# Tuning a minibinder against a Catalinimonas DUF4174 protein

The starting design was a 93-residue, four-helix minibinder set against a DUF4174 domain-containing protein from Catalinimonas.

Target: MKIINIYLIIILISMSKPALSQGIQIPGPYHWKNRIILLFSSNHGDKYQQQLEVFNTESAGMKDRDLVVFYIKDNIVESPKGKTYNEKEAERLREQFQIVENAFSVILIGKDGTQKLKQDEVLSTDKLFAVIDAMPMRRREMRQDGNY

Starting binder: SIKDAIKSLNYDQLLRSIAAIYKESEKMMKLLSPKDKEDREIAKKLKSLMKDLKKLFKEVKAIPKDSDLKKYHKKFDKLVQRYMKISEKNFPG

Structure prediction before any mutation:
Amino acid sequence: MKIINIYLIIILISMSKPALSQGIQIPGPYHWKNRIILLFSSNHGDKYQQQLEVFNTESAGMKDRDLVVFYIKDNIVESPKGKTYNEKEAERLREQFQIVENAFSVILIGKDGTQKLKQDEVLSTDKLFAVIDAMPMRRREMRQDGNY
Amino acid sequence: SIKDAIKSLNYDQLLRSIAAIYKESEKMMKLLSPKDKEDREIAKKLKSLMKDLKKLFKEVKAIPKDSDLKKYHKKFDKLVQRYMKISEKNFPG
């Protein structure tokens, strides 16, 4: 099985200097803290609006699973903390994750820094939560809450 | 490939890489519950790996900086493979 350890590759590459990236780092500061959704869209896509509605409807369940969202549009990126980045960063992220310009795509990165899901259709929270809740780290988190 | 990346590490990069995997193993140890039997078995594997990483770090630090590193790249590759097995089995999430 290739639960690909892209994060391990990034660690080894950064040891070879220079590892001074000025842009967004995935998983970066989120490693072992948050699960990351990368939401790629065109500036005017209906799927983007549908995806926002889906996430907003289940915001408590997303927070419970430590989910944060990067919004990667054609000419701008918005980080979970609200910082914006320009077109150059949006292009860089599309290249890194192999997303063509104007395409809608949703990617889930686990707390371990590996990609768990990538799809070009609106991602329901039923599917999102089912994928997360089946993972060893999520099951461990639920045990440590003392309710199981 | 990860093996090719390891072969490319110079003396200082090798030391830093060994330390980085040790530090990641420490982070993984902190995610485990001592009350859970499966987690205790995982902790045993991580402790053994961390011991071997520390040993390799000391071995590399003891040789001249211009030494041939092939033997140490091979040793480190084996430890990285052990790290990956533990990580991929027990820490997806």

Binder helix 2 lay along target I11 and M15 and gathered K27, M28 and L31 around target W32. Binder D36 and D39 formed salt bridges with target R143 and R140, while the tail, ending in P92 and G93, hydrogen-bonded to target M137, R35 and K111.

Every structure here, and every gain, loss or tie, was computed rather than measured. Each step mutated the best design so far, called the reference.

## Step 1: M28W, M84I, K89R, G93D

Binder M28 touched target W32, M84 touched target L8, K89 grazed target P136, and G93 bonded to target R35 and K111. Once mutated, the binder was predicted to grip far more loosely than the reference. No reliable pose emerged to show which change was responsible.

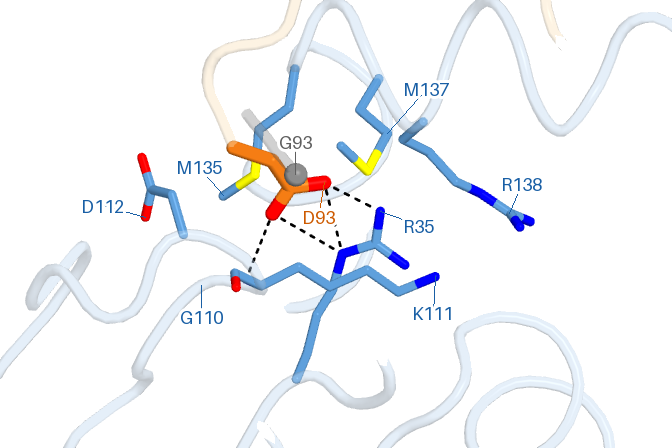
G93D near target R35 and K111, with the old side chain gray, the new one orange and target residues blue. These views use one predicted model apiece and draw its polar contacts as dashes; the text counts only contacts that most of the models share.

## Step 2: S17I, A20W, G93Y

Binder S17 brushed target L12 and M15, A20 brushed target I11, and G93 made its backbone bonds. The trio amounted to a large predicted downgrade. The binder could not be placed with confidence; three larger side chains may have crowded the interface.

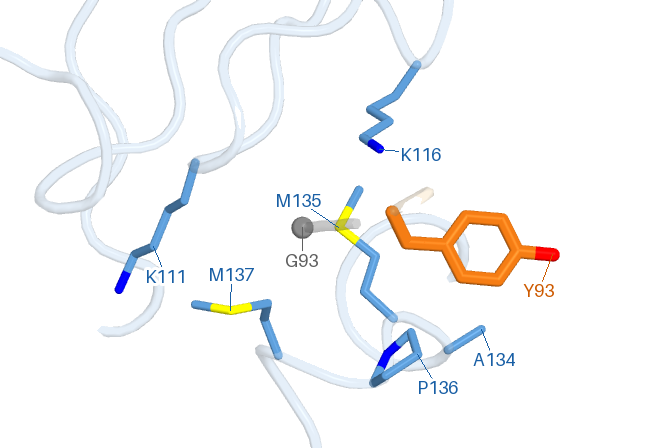
G93Y beside target K111, M135 and M137.

## Step 3: S33A, M84L, N90H

Binder S33 skimmed target Q144, M84 rested on target L8, and the N90 backbone bonded to target R140. With these mutations in place, predicted binding stayed about level. A33 settled against target Q144, while L84 and H90 kept the old contacts, which may explain the tie. The starting design remained the reference.

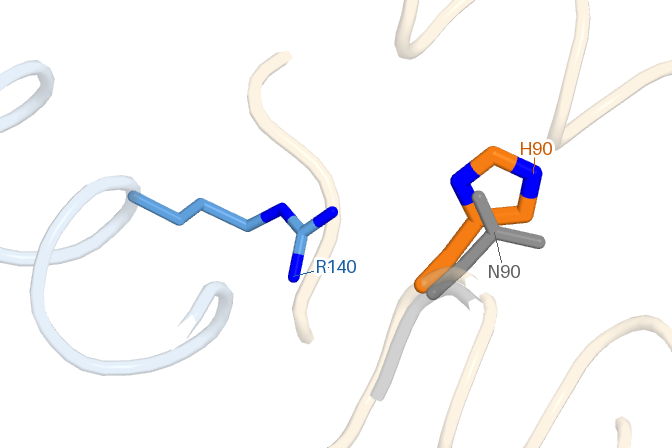
N90H beside target R140.

## Step 4: N90Y

Binder N90, in helix 4, held target R140 through its backbone. Binding was computed for tyrosine here, and it helped, so N90Y was carried forward. The backbone bond persisted, while binder I2 and Y83 lost contact with target I9 and L8. These contacts did not explain the gain.

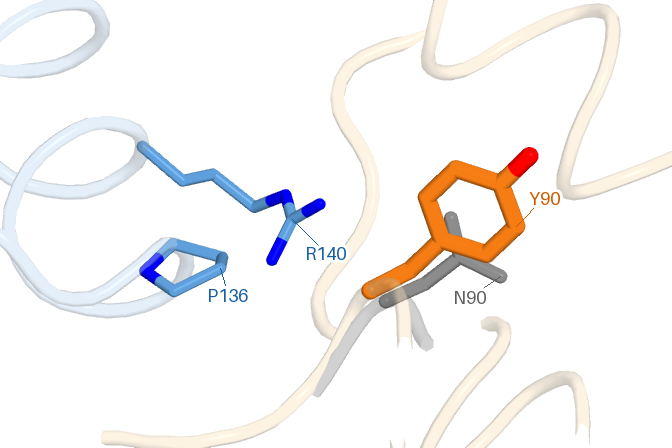
N90Y near target P136 and R140.

## Step 5: K27Y, D36N, D39K

Binder K27 leaned on target W32, D36 paired with target R143, and D39 paired with target R140 and R143. Introduced together, the mutations severely compromised predicted affinity. There was no trustworthy pose, but removing two negative charges and adding a positive one beside the target arginines plausibly turned attraction into repulsion.

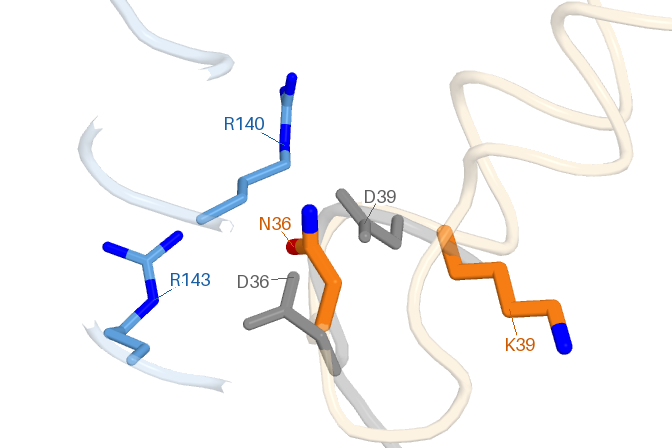
D39K and D36N beside target R140 and R143.

## Step 6: R40K, P92I, G93D

Binder R40 had no lasting contact, P92 lay on target P136 and bonded to target M137, and G93 held target R35 and K111. The model suggested that making these mutations would compromise binding.

I92 kept proline's contacts. D93 gained a salt bridge to target R35 but sat near the negatively charged target E141, and the pose shifted. Repulsion or displacement may have outweighed the new contacts.

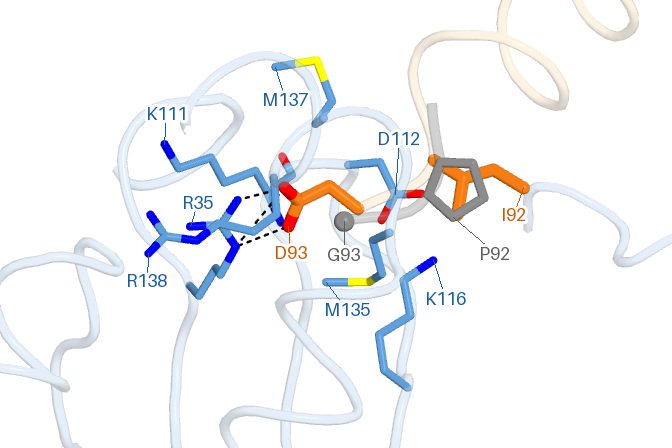
G93D and P92I near target R35, K111 and M137.

## Step 7: A5I, M28I, F91S

Binder A5 had no steady partner, M28 touched target W32, and F91 touched target W32 and M137. With the changes made, the modelled grip was far looser than the reference's. No dependable pose was found. Replacing a phenyl ring with small, polar serine could have uncovered the hydrophobic patch, though F91S was not tested alone.

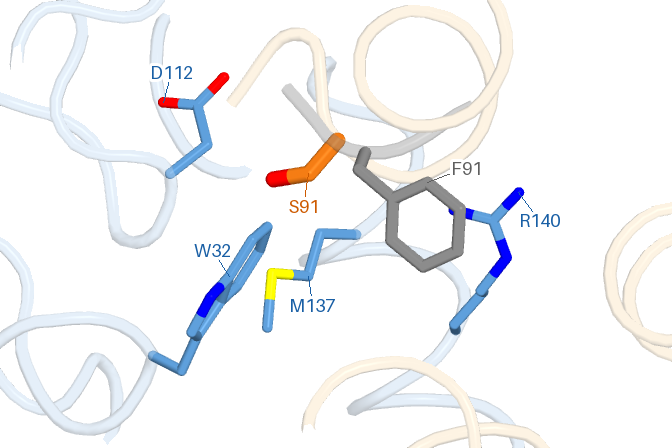
F91S near target W32 and M137.

## Step 8: L31I

Binder L31, in helix 2, nestled against target W32 and M137, its backbone bonded to target Q144. The swap counted as a predicted downgrade. I31 kept the same partners, but the pose moved. Isoleucine branches closer to the backbone than leucine, a shape that may have suited this helical site less well.

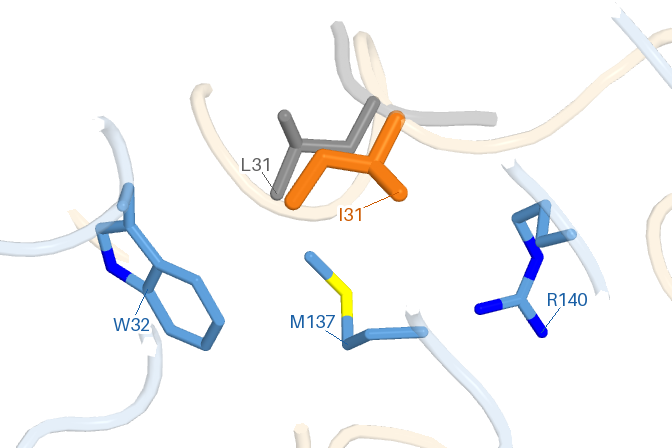
L31I beside target W32 and M137.

## Step 9: S17F, K37E, P92I, G93D

Binder S17 grazed target L12, K37 had no regular partner, and P92 and G93 tied the tail to target M137, R35 and K111. With all four mutations in place, computed binding fell.

Neither F17 nor E37 engaged the target steadily. As in step 6, the pose shifted and D93 bridged to target R35 while approaching target E141, suggesting the same penalty. A new salt bridge from binder E38 to target R143 did not make up for the loss.

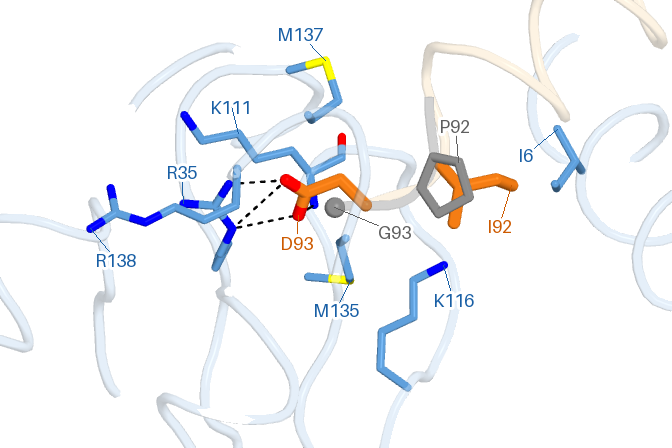
G93D and P92I among target R35, K111 and M135.

## Step 10: M84A, S87H, P92L

Binder M84 rested on target L8, S87 had no stable contact, and P92 lay against target P136. Evaluated in the model, the set helped binding and became the reference.

In a shifted pose, H87 reached target Y7 and hydrogen-bonded to target D112. A84 left target L8, and L92 preserved proline's contacts. Histidine's ability to both pack and bond made it a plausible contributor, although its effect was not isolated.

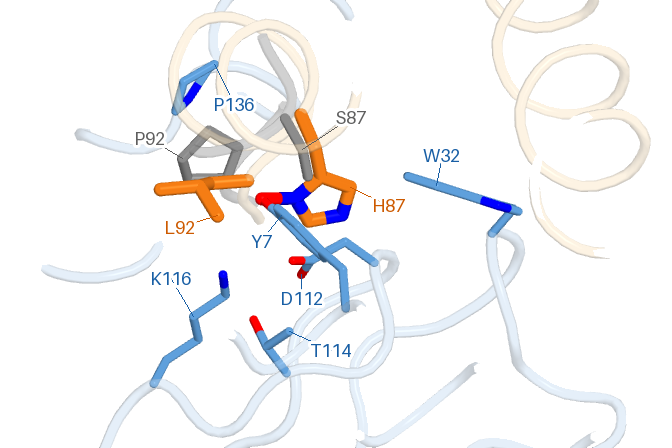
P92L and S87H near target Y7, D112 and P136.

## Step 11: Y83L

Binder Y83, in helix 4, only skimmed target Y7. Introducing leucine improved predicted affinity, and Y83L was kept. L83 sat against target Y7, the pose adjusted, and binder I2 and I6 reached target I11. The smaller side chain probably let the helices nest more closely.

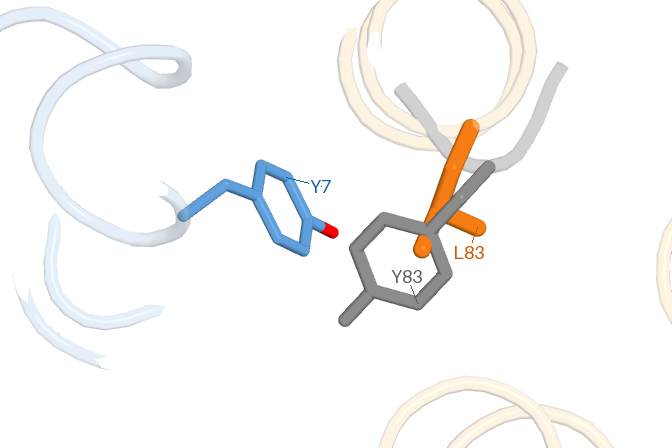
Y83L beside target Y7.

## Step 12: A84L

Binder A84 now touched target Y7. Changing it to leucine was expected to leave binding essentially untouched, so alanine stayed. L84 added target I3 and I4, but binder I2 and F76 lost target I11, so gains and losses may have cancelled.

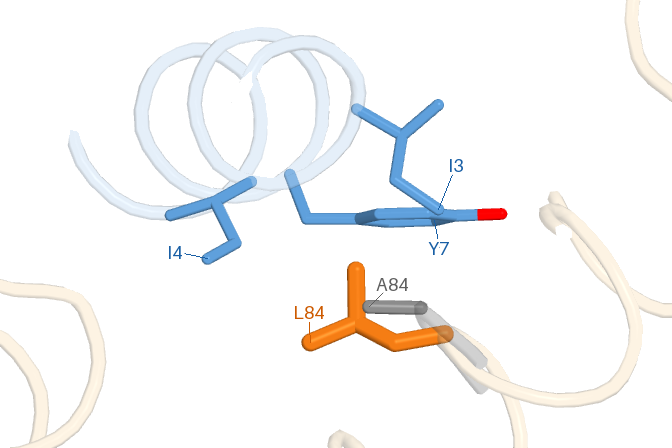
A84L among target I3, I4 and Y7.

## Step 13: S33T

Binder S33, in a loop, lay against target Q144. Once it became threonine, the binder was predicted to grip about as tightly as the reference, which was retained. T33 added a hydrogen bond to target Q144, perhaps worth little because water competes for such bonds.

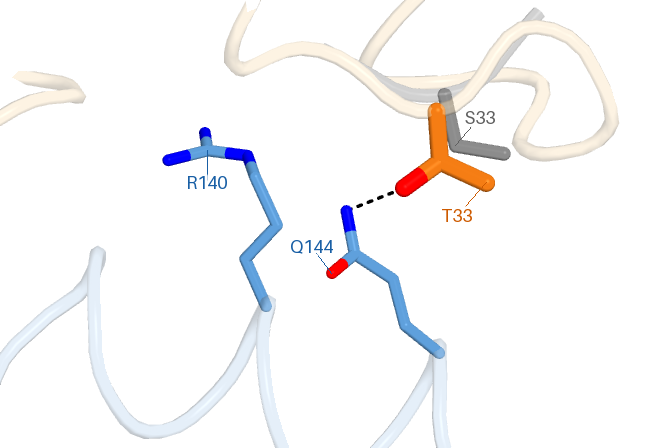
S33T near target R140 and Q144.

## Step 14: L31Y, Y90M, F91L

Binder L31 and F91 shared target W32, and the Y90 backbone bonded to target R140. This combination was a downgrade to modelled binding.

Y31 still covered target W32 and M137, but M90 lost its bond, L91 left target W32, and binder D36 lost its salt bridge. Giving up two neighbouring aromatic rings may have loosened this end of the interface.

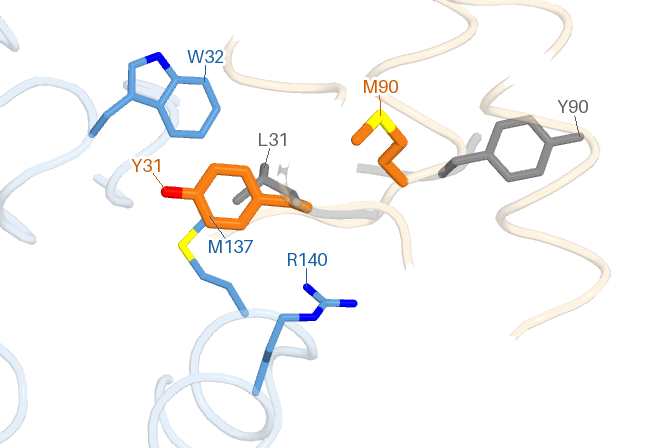
L31Y and Y90M near target W32, M137 and R140, with the old binder laid onto the new pose.

## Step 15: A5F, Q13E, L31F, L92Q

Binder A5 brushed target L8, Q13 touched target M15, L31 covered target W32 and M137, and L92 met target I3 and P136. With these mutations in place, predicted binding rose, and all four entered the reference.

F5 spread across target L8, I11, L12 and M15, a hydrophobic helix face well suited to a phenyl ring. Q92 gained a hydrogen bond to target K116, while E13 and F31 kept the old partners. Either new interaction could have contributed.

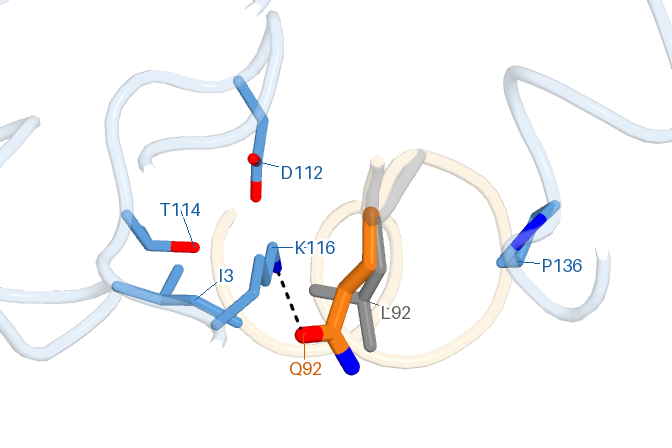
L92Q near target I3, K116 and P136.

## Step 16: R16K, S17V, L83F, Q92I

Binder R16 bonded to the backbone of target S14, S17 touched target I11, L83 touched target Y7, and Q92 bonded to target K116. When binding was computed, the set hurt it.

K16 lost steady contact, and I92 touched target K116 without bonding to it. V17 moved to target L12 and F83 to target L8, while binder F5 lost part of its patch. Both lost hydrogen bonds and disturbed packing may have mattered.

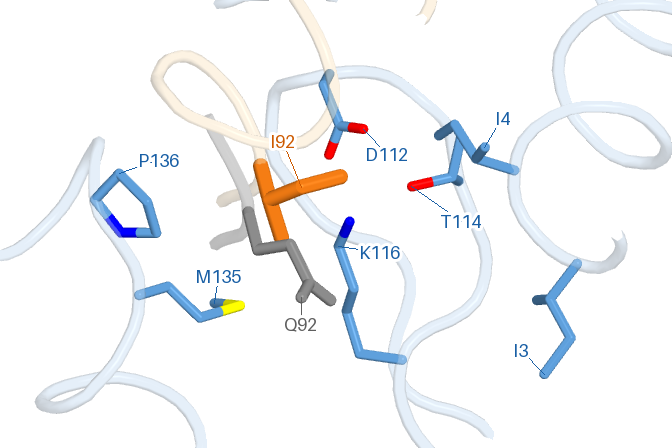
Q92I near target K116, M135 and P136.

## Step 17: E13R, R16Q, E88D

Binder E13 rested on target M15, R16 held target S14, and E88 touched target I3. Introduced together, the mutations roughly conserved predicted affinity, and the reference stood. R13 and D88 kept their partners, while Q16 only grazed target S14 and M15. Neither the charge at position 13 nor the R16 bond seemed essential.

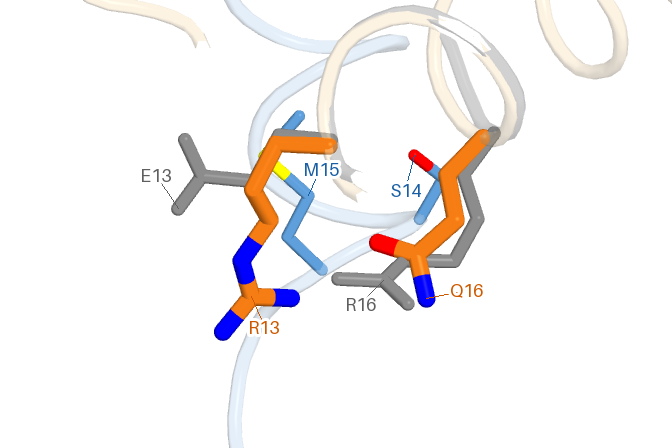
R16Q and E13R beside target S14 and M15.

## Step 18: R16T, Q81M, L83F, E88L

Binder R16 bonded to target S14, Q81 skimmed target I4, and L83 and E88 rested on target Y7 and I3. Making these changes was expected to compromise binding, so they were dropped.

The pose shifted, taking F83 to target L12. T16 and M81 made only glancing contacts, and L88 had no steady partner. As in step 16, F83 left target Y7, hinting that a large ring fitted poorly there.

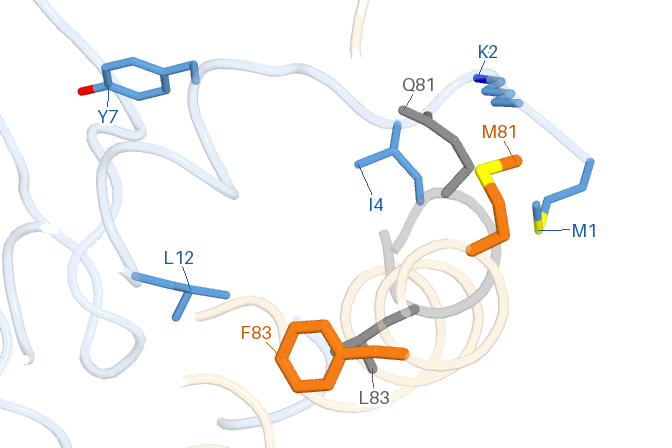
L83F and Q81M near target I4, Y7 and L12.

## The resulting design

The best design came from step 15 and was predicted to bind far better than the start, with a confidently modelled interface. It carried A5F, Q13E, L31F, Y83L, M84A, S87H, N90Y and P92Q.

Final binder: SIKDFIKSLNYDELLRSIAAIYKESEKMMKFLSPKDKEDREIAKKLKSLMKDLKKLFKEVKAIPKDSDLKKYHKKFDKLVQRLAKIHEKYFQG

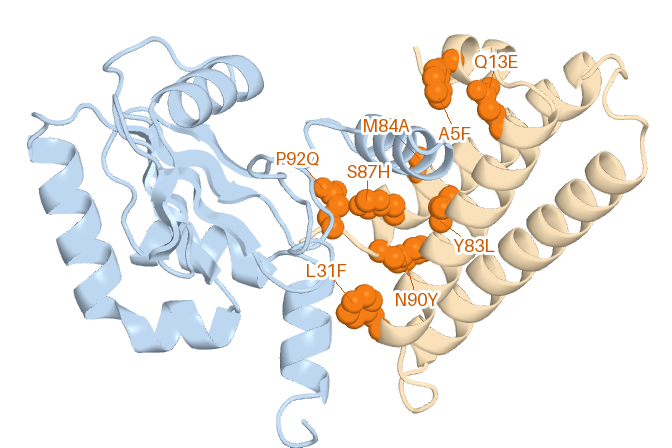
The final complex, with the target pale blue, the binder pale orange and side chains that differ from the start as orange spheres.

## What this target wants

The predictions favored hydrophobic cover for the target helix bearing Y7, L8, I11 and M15, supplied by binder I2, F5, I21, F76 and L83. At position 83, leucine did better than aromatic rings. Around target W32 and M137, they favored binder M28, F91 and leucine or phenylalanine at 31, with tyrosine at nearby 90. Only N90Y and Y83L were shown to help on their own.

On the polar side, the favored design kept acidic residues at 36 and 39 facing target R140 and R143. It also placed hydrogen-bonding side chains at 87 and 92, toward target D112 and K116, and ended in glycine.

The predictions disfavored isoleucine at 31 and, within combined mutations, replacing G93, removing the F91 ring or losing the acidic pair. Extra contacts alone did not ensure better predicted binding, particularly when existing ones were lost in exchange.